A nanobody against the flagellar protein FliT

The starting design is a nanobody of 116 residues, modelled against the first helix of FliT from Thiomicrorhabdus arctica and the short loop that precedes it. The structures and binding effects described here are all computed, and none has been measured.

The target sequence is: MNALEMTKLQLLSHSKNMLDAAQQSDWSRLSALENGWLEQLQTSVSQYGNELTQVGLEILKDNQKIQTCVESKQKTLSKELGQNTKNISSIKSYLE

The starting nanobody sequence is: QVQLQESGGGLVQAGGSLRLSCAASGNISSIDVMGWYRQAPGKEREFVAGILNSVTLYADSVKGRFTISRDNAKNTVYLQMNSLKPEDTAVYYCAAGNVKTGPSYWGQGTQVTVSS

Here is the predicted structure of the unmutated complex.
């Protein structure tokens, strides 16, 4: 395997692993995978330039899906915390 | 050391199909990526397809016609070649390596000939 094809496969595999972590709500794994990722992308683009255009488009699609996963989780958690606040407030009123 | 053995080449008419196999043996724990290259007479060896875990990559000239797959239990990679064209005529080489340490191994090649 030549270095370019290996780089493409490695970048695509890393991106899919990050998406899988987000889809499984494995935030610690996602955080670990994000460490150093931008630097790896910048280095690869500096080395291979436009030969990575299609790989880059695929990575962008994965990142957009990851953002959607994070936003959906934040929204759900905010609603749960709001309900807990109401429930706790009801308990306090009852005990007074 | 890793040894790669290709099989499944041959003569086929345009529009036909072939399935290539590449069995890896030896120190297979040292490889994580496998793939196929091809070389037509008088041309440079060119990338055809590669696989790392479940992630695949194809040359533009074969997308939609060729499919790479891997049987980890058999340490074998396959190339299903459909809608074959005379331009696909080449010696097809299996390749294997490790993404961290670079490419390491090549097979001997198998001839694919597509007649018009």

Numbering runs sequentially along each chain, without an antibody scheme. Target residues named here lie between positions 1 and 17, and binder residues from 33 onward.

The binder's CDR2 lies along the helix, with Leu52 against the target's Leu9 and Ser13, Val55 against Leu12, Ser13 and Lys16, and Leu57 against Glu5, Lys8 and Leu9. Val33 of CDR1 and Pro103 of CDR3 meet the target's Met1 and Met6, Ala95 meets Met1, and Val99 meets Met6 and Gln10. From the framework, Phe47 rests on the target's Glu5, while Tyr37 lies against Met1 and Asn2 and hydrogen bonds to Glu5 and the Asn2 backbone. Each round alters the incumbent, the best design so far, and is judged against it.

Replacing threonine 56 with phenylalanine, in CDR2, is predicted to be strongly unfavorable for binding. The threonine only grazes the target's Leu9 and Leu12, and the variant has no dependable placement on the target. So little contact does not explain the loss, though the ring may disturb the neighboring Val55 and Leu57.

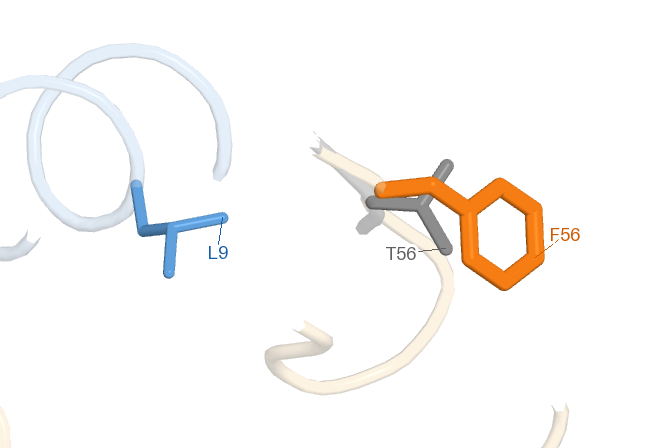
Threonine 56 to phenylalanine near the target's Leu9, with the old side chain gray, the new one orange and target residues blue. Throughout, dashed lines are the polar contacts of just the one model drawn; the description keeps to bonds found in a majority of the models.

The binder is changed from valine 55 to lysine. What follows for predicted binding is severe impairment. Valine offers a compact nonpolar surface to the target's Leu12, Ser13 and Lys16, and with lysine no reliable complex emerges. A long, positive side chain plausibly fits poorly beside Lys16.

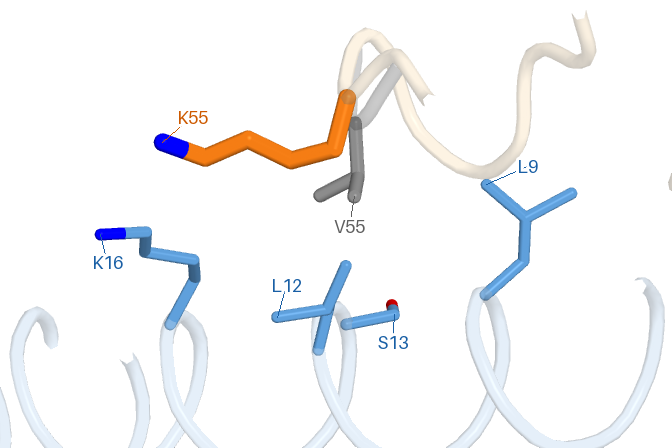
Valine 55 to lysine, laid onto the incumbent's pose, with the target's Leu9, Leu12, Ser13 and Lys16.

A change is made at the base of CDR2: glycine 50 to arginine. The computed outcome for binding is a steep decline. Glycine sits just within reach of the target's Met1 and Leu9, and the variant's position is uncertain. The absence of a side chain probably leaves room that the helix needs.

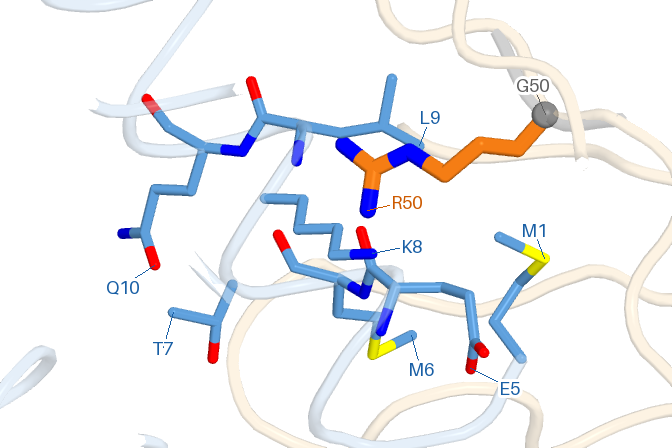
Glycine 50 to arginine, laid onto the incumbent's pose, with the target's Met1 and Glu5 through Gln10.

The modelled grip of the threonine 56 to leucine variant loosens greatly. Light contact with the target's Leu9 and Leu12 again gives way to an unsettled complex. The difficulty at this position is therefore not peculiar to an aromatic ring.

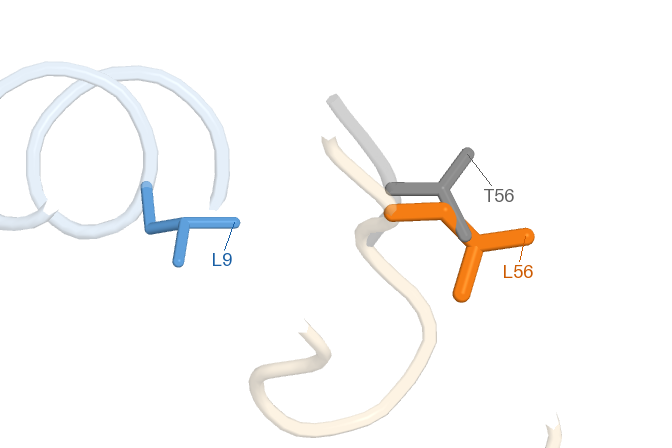
Threonine 56 to leucine, with the target's Leu9.

Under glycine 35 to glutamate together with glycine 50 to leucine, predicted binding is far worse. Both glycines skim the target's Met1, and Gly50 also Leu9; the variant cannot be placed with confidence. Crowding is a reasonable inference, although the effects of the CDR1 and CDR2 replacements cannot be separated.

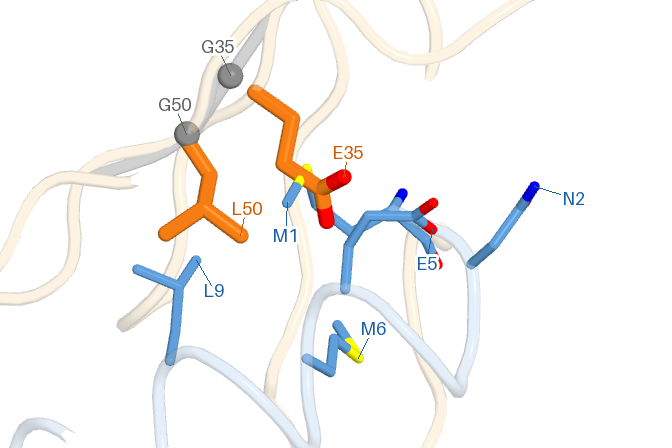
Glycine 35 to glutamate and glycine 50 to leucine, laid onto the incumbent's pose, with the target's Met1, Asn2, Glu5, Met6 and Leu9.

Calculations indicate that leucine 52 to methionine, combined with valine 55 to isoleucine, strongly disfavors complex formation. The original residues cover the target helix from Leu9 to Lys16, and their replacements yield no trustworthy arrangement. Both changes preserve nonpolar character, which suggests that exact shape matters at one or both sites.

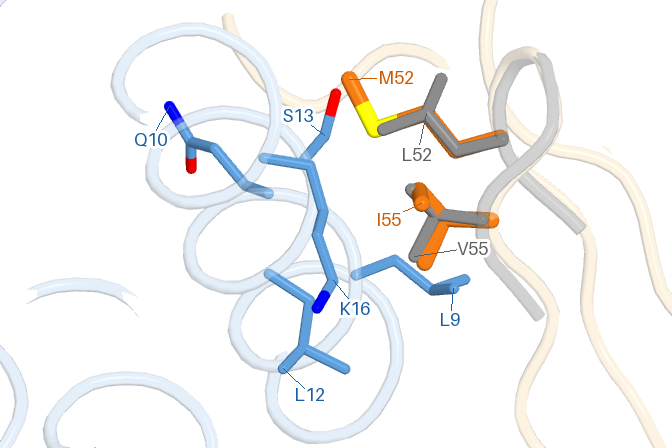
Leucine 52 to methionine and valine 55 to isoleucine, with the target's Leu9, Gln10, Leu12, Ser13 and Lys16.

Replacing valine 33 with tryptophan is predicted to be favorable for binding. Valine touches the target's Met1 and Met6, whereas tryptophan engages Met6 alone. The binder's Tyr37 also gives up Met1 and its hydrogen bonds to Glu5 and the Asn2 backbone. A broad ring against methionine may compensate, but the contacts do not readily account for the gain. The Trp33 variant becomes the incumbent.

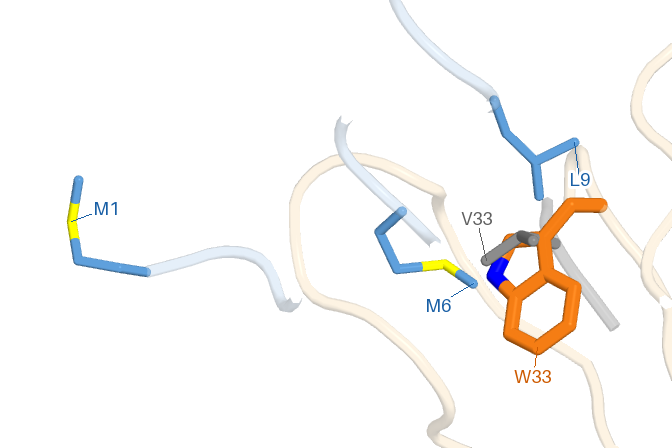
Valine 33 to tryptophan, with the target's Met1, Met6 and Leu9.

The binder is changed from valine 99 to leucine, in CDR3. What follows, by prediction, is a marked impairment of binding. Valine lies against the target's Met6 and Gln10, while the leucine variant finds no assured position. The longer hydrocarbon side chain may be too bulky for this spot.

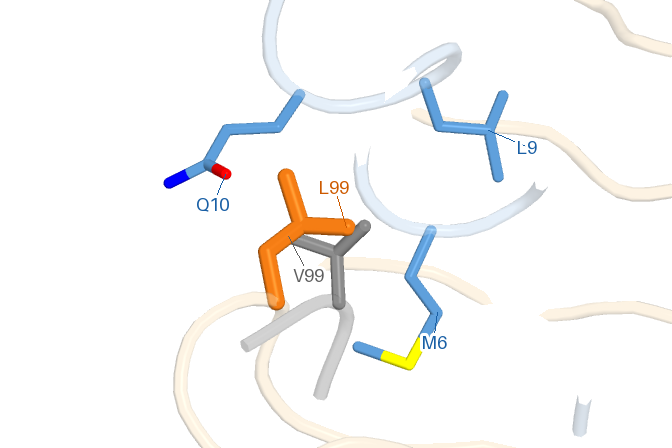
Valine 99 to leucine, with the target's Met6, Leu9 and Gln10.

Another change is made to CDR3: proline 103 to histidine. The expected outcome for binding is a sharp decline. In the Trp33 incumbent the proline has no lasting contact with the target, yet the variant loses its defined placement. Proline restricts the backbone, so an effect on loop shape is possible.

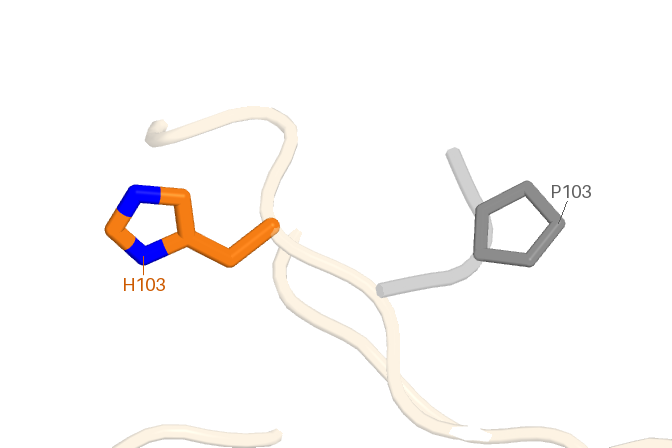
Proline 103 to histidine, laid onto the incumbent's pose, with no target residue near enough to draw.

With valine 55 to isoleucine and leucine 57 to asparagine, the predicted grip loosens severely. Val55 normally meets the target's Leu12, Ser13 and Lys16, and Leu57 meets Glu5, Lys8 and Leu9; the variant has no reliable docking. Asparagine would be a poor partner for Leu9, but Ile55, present in an earlier setback too, may contribute.

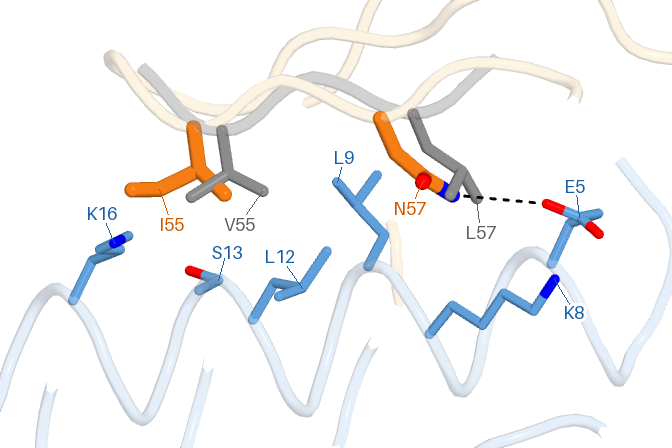
Valine 55 to isoleucine and leucine 57 to asparagine, with the target's Glu5, Lys8, Leu9, Leu12, Ser13 and Lys16.

Under threonine 56 to isoleucine, computed binding is essentially unaffected. A faint contact with the target's Leu12 disappears, and the binder's Pro103 regains Met1. Isoleucine branches at the beta carbon as threonine does, which may explain why it is tolerated where leucine and phenylalanine are not, though those are tested without Trp33. The incumbent keeps Thr56.

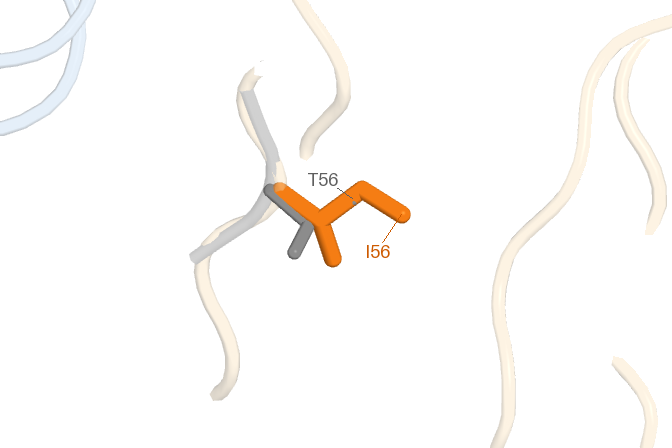
Threonine 56 to isoleucine, with no target residue near enough to draw.

Calculations indicate that asparagine 53 to aspartate, in CDR2, favors complex formation. Asparagine only brushes the target's Ser13 and Asn17, whereas aspartate hydrogen bonds to both. The carboxylate is much the same size as the amide but a stronger acceptor, which likely suits these polar donors. Asp53 joins Trp33 in the incumbent.

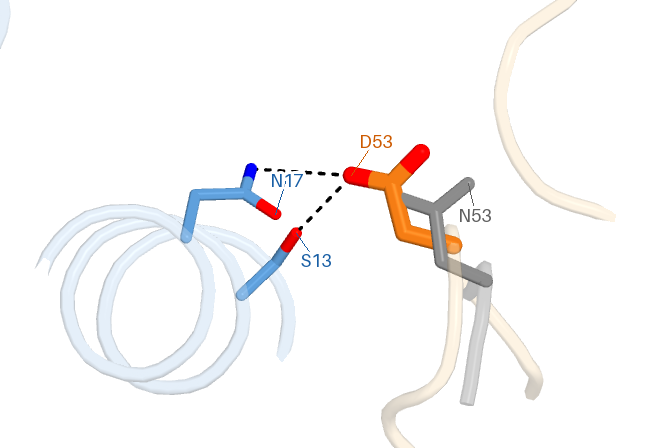
Asparagine 53 to aspartate, with the target's Ser13 and Asn17.

The pairing of tryptophan 33 to proline with proline 103 to histidine is predicted to be favorable for binding. Pro33 reaches the target's Met1 as well as Met6, and position 103 shifts its slight contact from Asn2 to Met6. The binder's Tyr37 recovers Met1 and its hydrogen bonds to Glu5 and the Asn2 backbone, giving up a different bond to Asn2, while Leu57 leaves Glu5.

A compact residue at 33 plausibly lets the target's first residues settle back against Tyr37. Still, Pro33 is never tested alone, and the earlier setback with His103 shows that its effect depends on the surrounding sequence. Both replacements are carried forward.

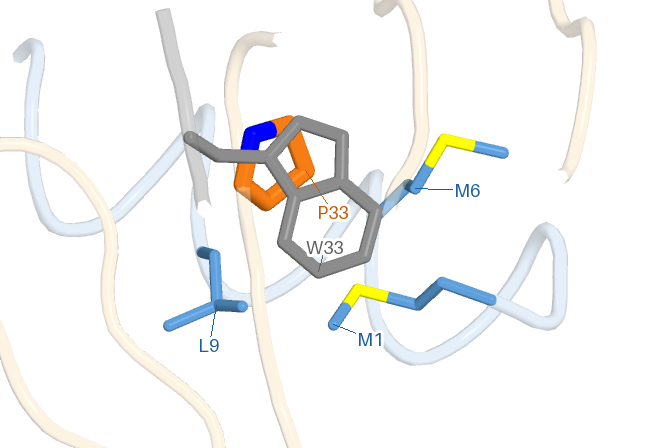
Tryptophan 33 to proline, with the target's Met1, Met6 and Leu9.

The binder is changed from serine 54 to leucine, in CDR2. What follows for modelled binding is no appreciable effect. Serine just reaches the target's Lys16, and leucine holds no consistent contact. The position appears peripheral, and the incumbent stands.

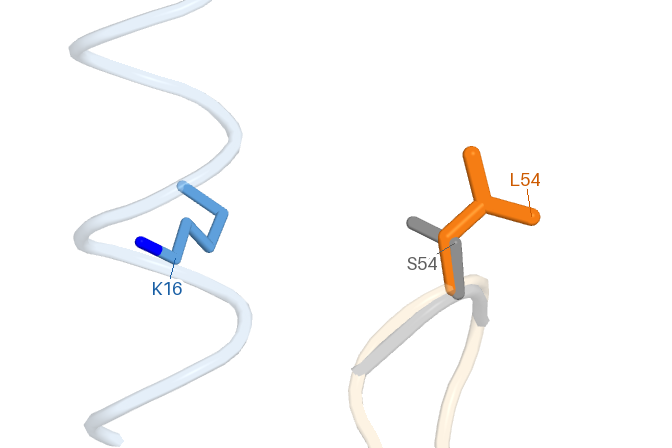
Serine 54 to leucine, with the target's Lys16.

A change is made to the binder: leucine 57 to aspartate. The predicted outcome for binding is a large decline. Leucine rests on the target's Lys8 and Leu9, and the variant has no credible placement. Although aspartate could in principle pair with Lys8, both polar replacements tried here suggest a need for nonpolar cover over Leu9 and the lysine's hydrocarbon stem.

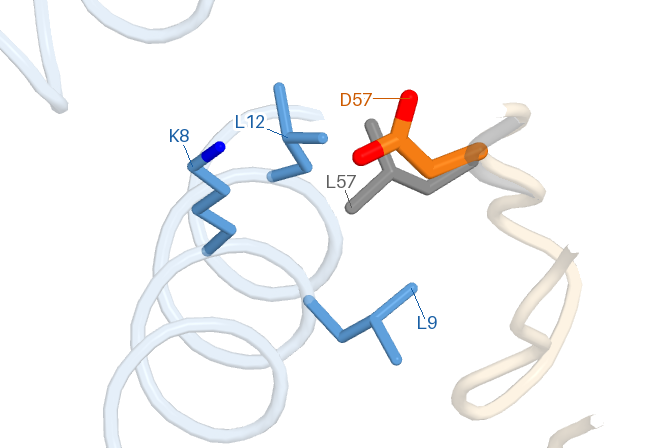
Leucine 57 to aspartate, laid onto the incumbent's pose, with the target's Lys8, Leu9 and Leu12.

The computed grip of the valine 99 to asparagine variant neither tightens nor loosens noticeably. Each residue lies against the target's Gln10. Set beside the leucine result, this hints that bulk matters more than polarity here, although the incumbents differ. Val99 stays.

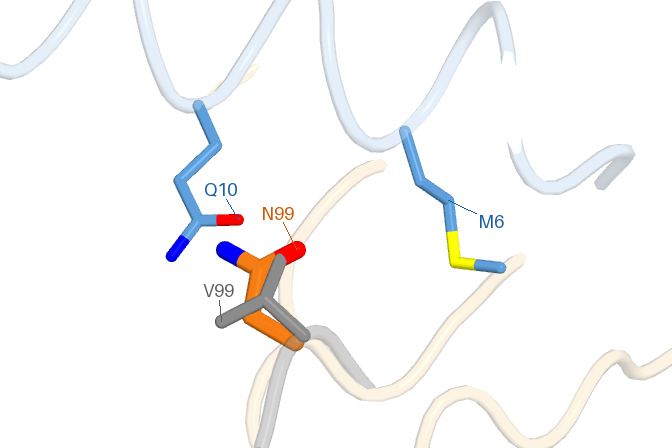
Valine 99 to asparagine, with the target's Met6 and Gln10.

Under serine 104 to leucine, in CDR3, predicted binding is worse. Serine touches the target's Met1 and hydrogen bonds to its backbone; leucine cannot supply that side-chain bond and meets Ala3 and Met6 instead. The binder's Pro33 moves from Met1 to Leu9, Tyr37 loses its close fit to Met1 and Glu5, and Asp53 gains a bond to Asn17 that the incumbent no longer makes. The new contacts apparently do not repay the weakened hold on Met1.

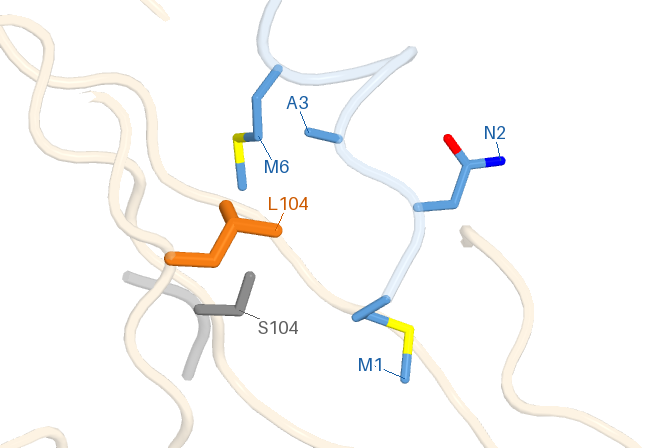
Serine 104 to leucine, with the target's Met1, Asn2, Ala3 and Met6.

Calculations indicate that glycine 50 to serine, together with aspartate 53 to valine, heavily disfavors complex formation. Gly50 lies at the edge of the target's Leu9, Asp53 hydrogen bonds to Ser13, and the variant's placement is doubtful. Valine cannot make that bond and serine may crowd the helix, so either could be responsible.

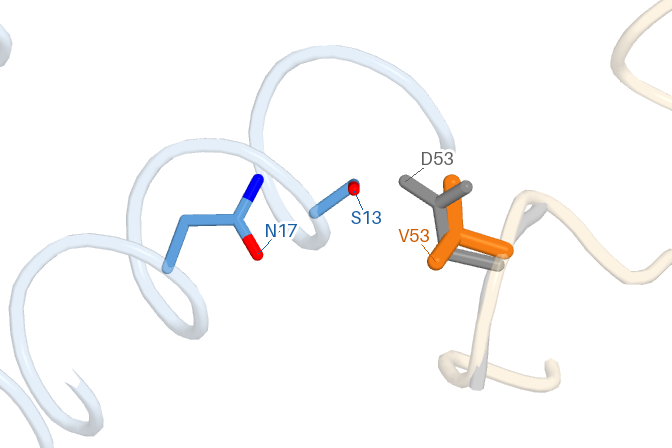
Aspartate 53 to valine, laid onto the incumbent's pose, with the target's Ser13 and Asn17.

The combination of leucine 52 to methionine and serine 104 to methionine is predicted to be very unfavorable for binding. Met52 keeps leucine's contacts with the target's Leu9, Gln10 and Ser13. Met104 touches Met1 and Met6 but lacks the bond to the Met1 backbone, and Tyr37 loses its packing against Met1, Asn2 and Glu5. Contacts gained by Pro33 with Leu9, Asp53 with Asn17 and Leu57 with Glu5 do not compensate. The resemblance to the Leu104 variant points toward position 104, without clearing Met52.

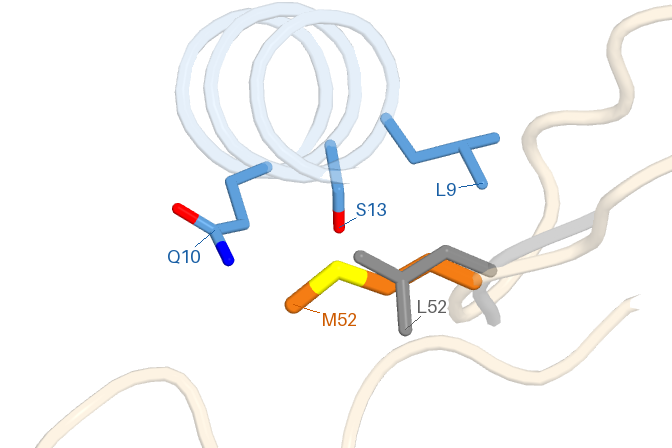
Leucine 52 to methionine, with the target's Leu9, Gln10 and Ser13.

The best design overall carries valine 33 to proline, asparagine 53 to aspartate and proline 103 to histidine. It is predicted to bind far better than the starting design, and its interface is modelled with confidence.

Its sequence is: QVQLQESGGGLVQAGGSLRLSCAASGNISSIDPMGWYRQAPGKEREFVAGILDSVTLYADSVKGRFTISRDNAKNTVYLQMNSLKPEDTAVYYCAAGNVKTGHSYWGQGTQVTVSS

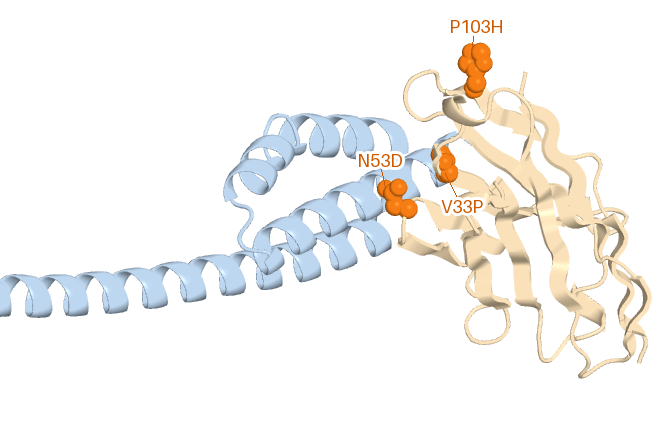
The final complex, with the target pale blue, the binder pale orange and the side chains that differ from the start as orange spheres.

The predictions favor a binder that encloses the start of the target chain. Pro33, Tyr37, Ala95, Ser104 and Trp106 surround the target's Met1, whose backbone hydrogen bonds to the binder's Ser104 and to the backbone of Ala96. Tyr37 adds bonds to the target's Glu5 and Asn2 backbone, with Phe47 also against Glu5. Position 104 is best left small and able to hydrogen bond, and the favored residue at 33 is a compact proline, in company with His103.

Along the helix, the predictions favor closely fitted nonpolar side chains, Leu52, Val55 and Leu57, over the target's Lys8, Leu9, Leu12 and Lys16, with an aspartate at 53 to accept a hydrogen bond from Ser13. A modest side chain at 99 suffices beside Gln10, and leucine at 54 or isoleucine at 56 adds nothing. They count against charge at 55 or 57, leucine or phenylalanine at 56, leucine at 99, long nonpolar side chains at 104, and filling the space left by Gly50.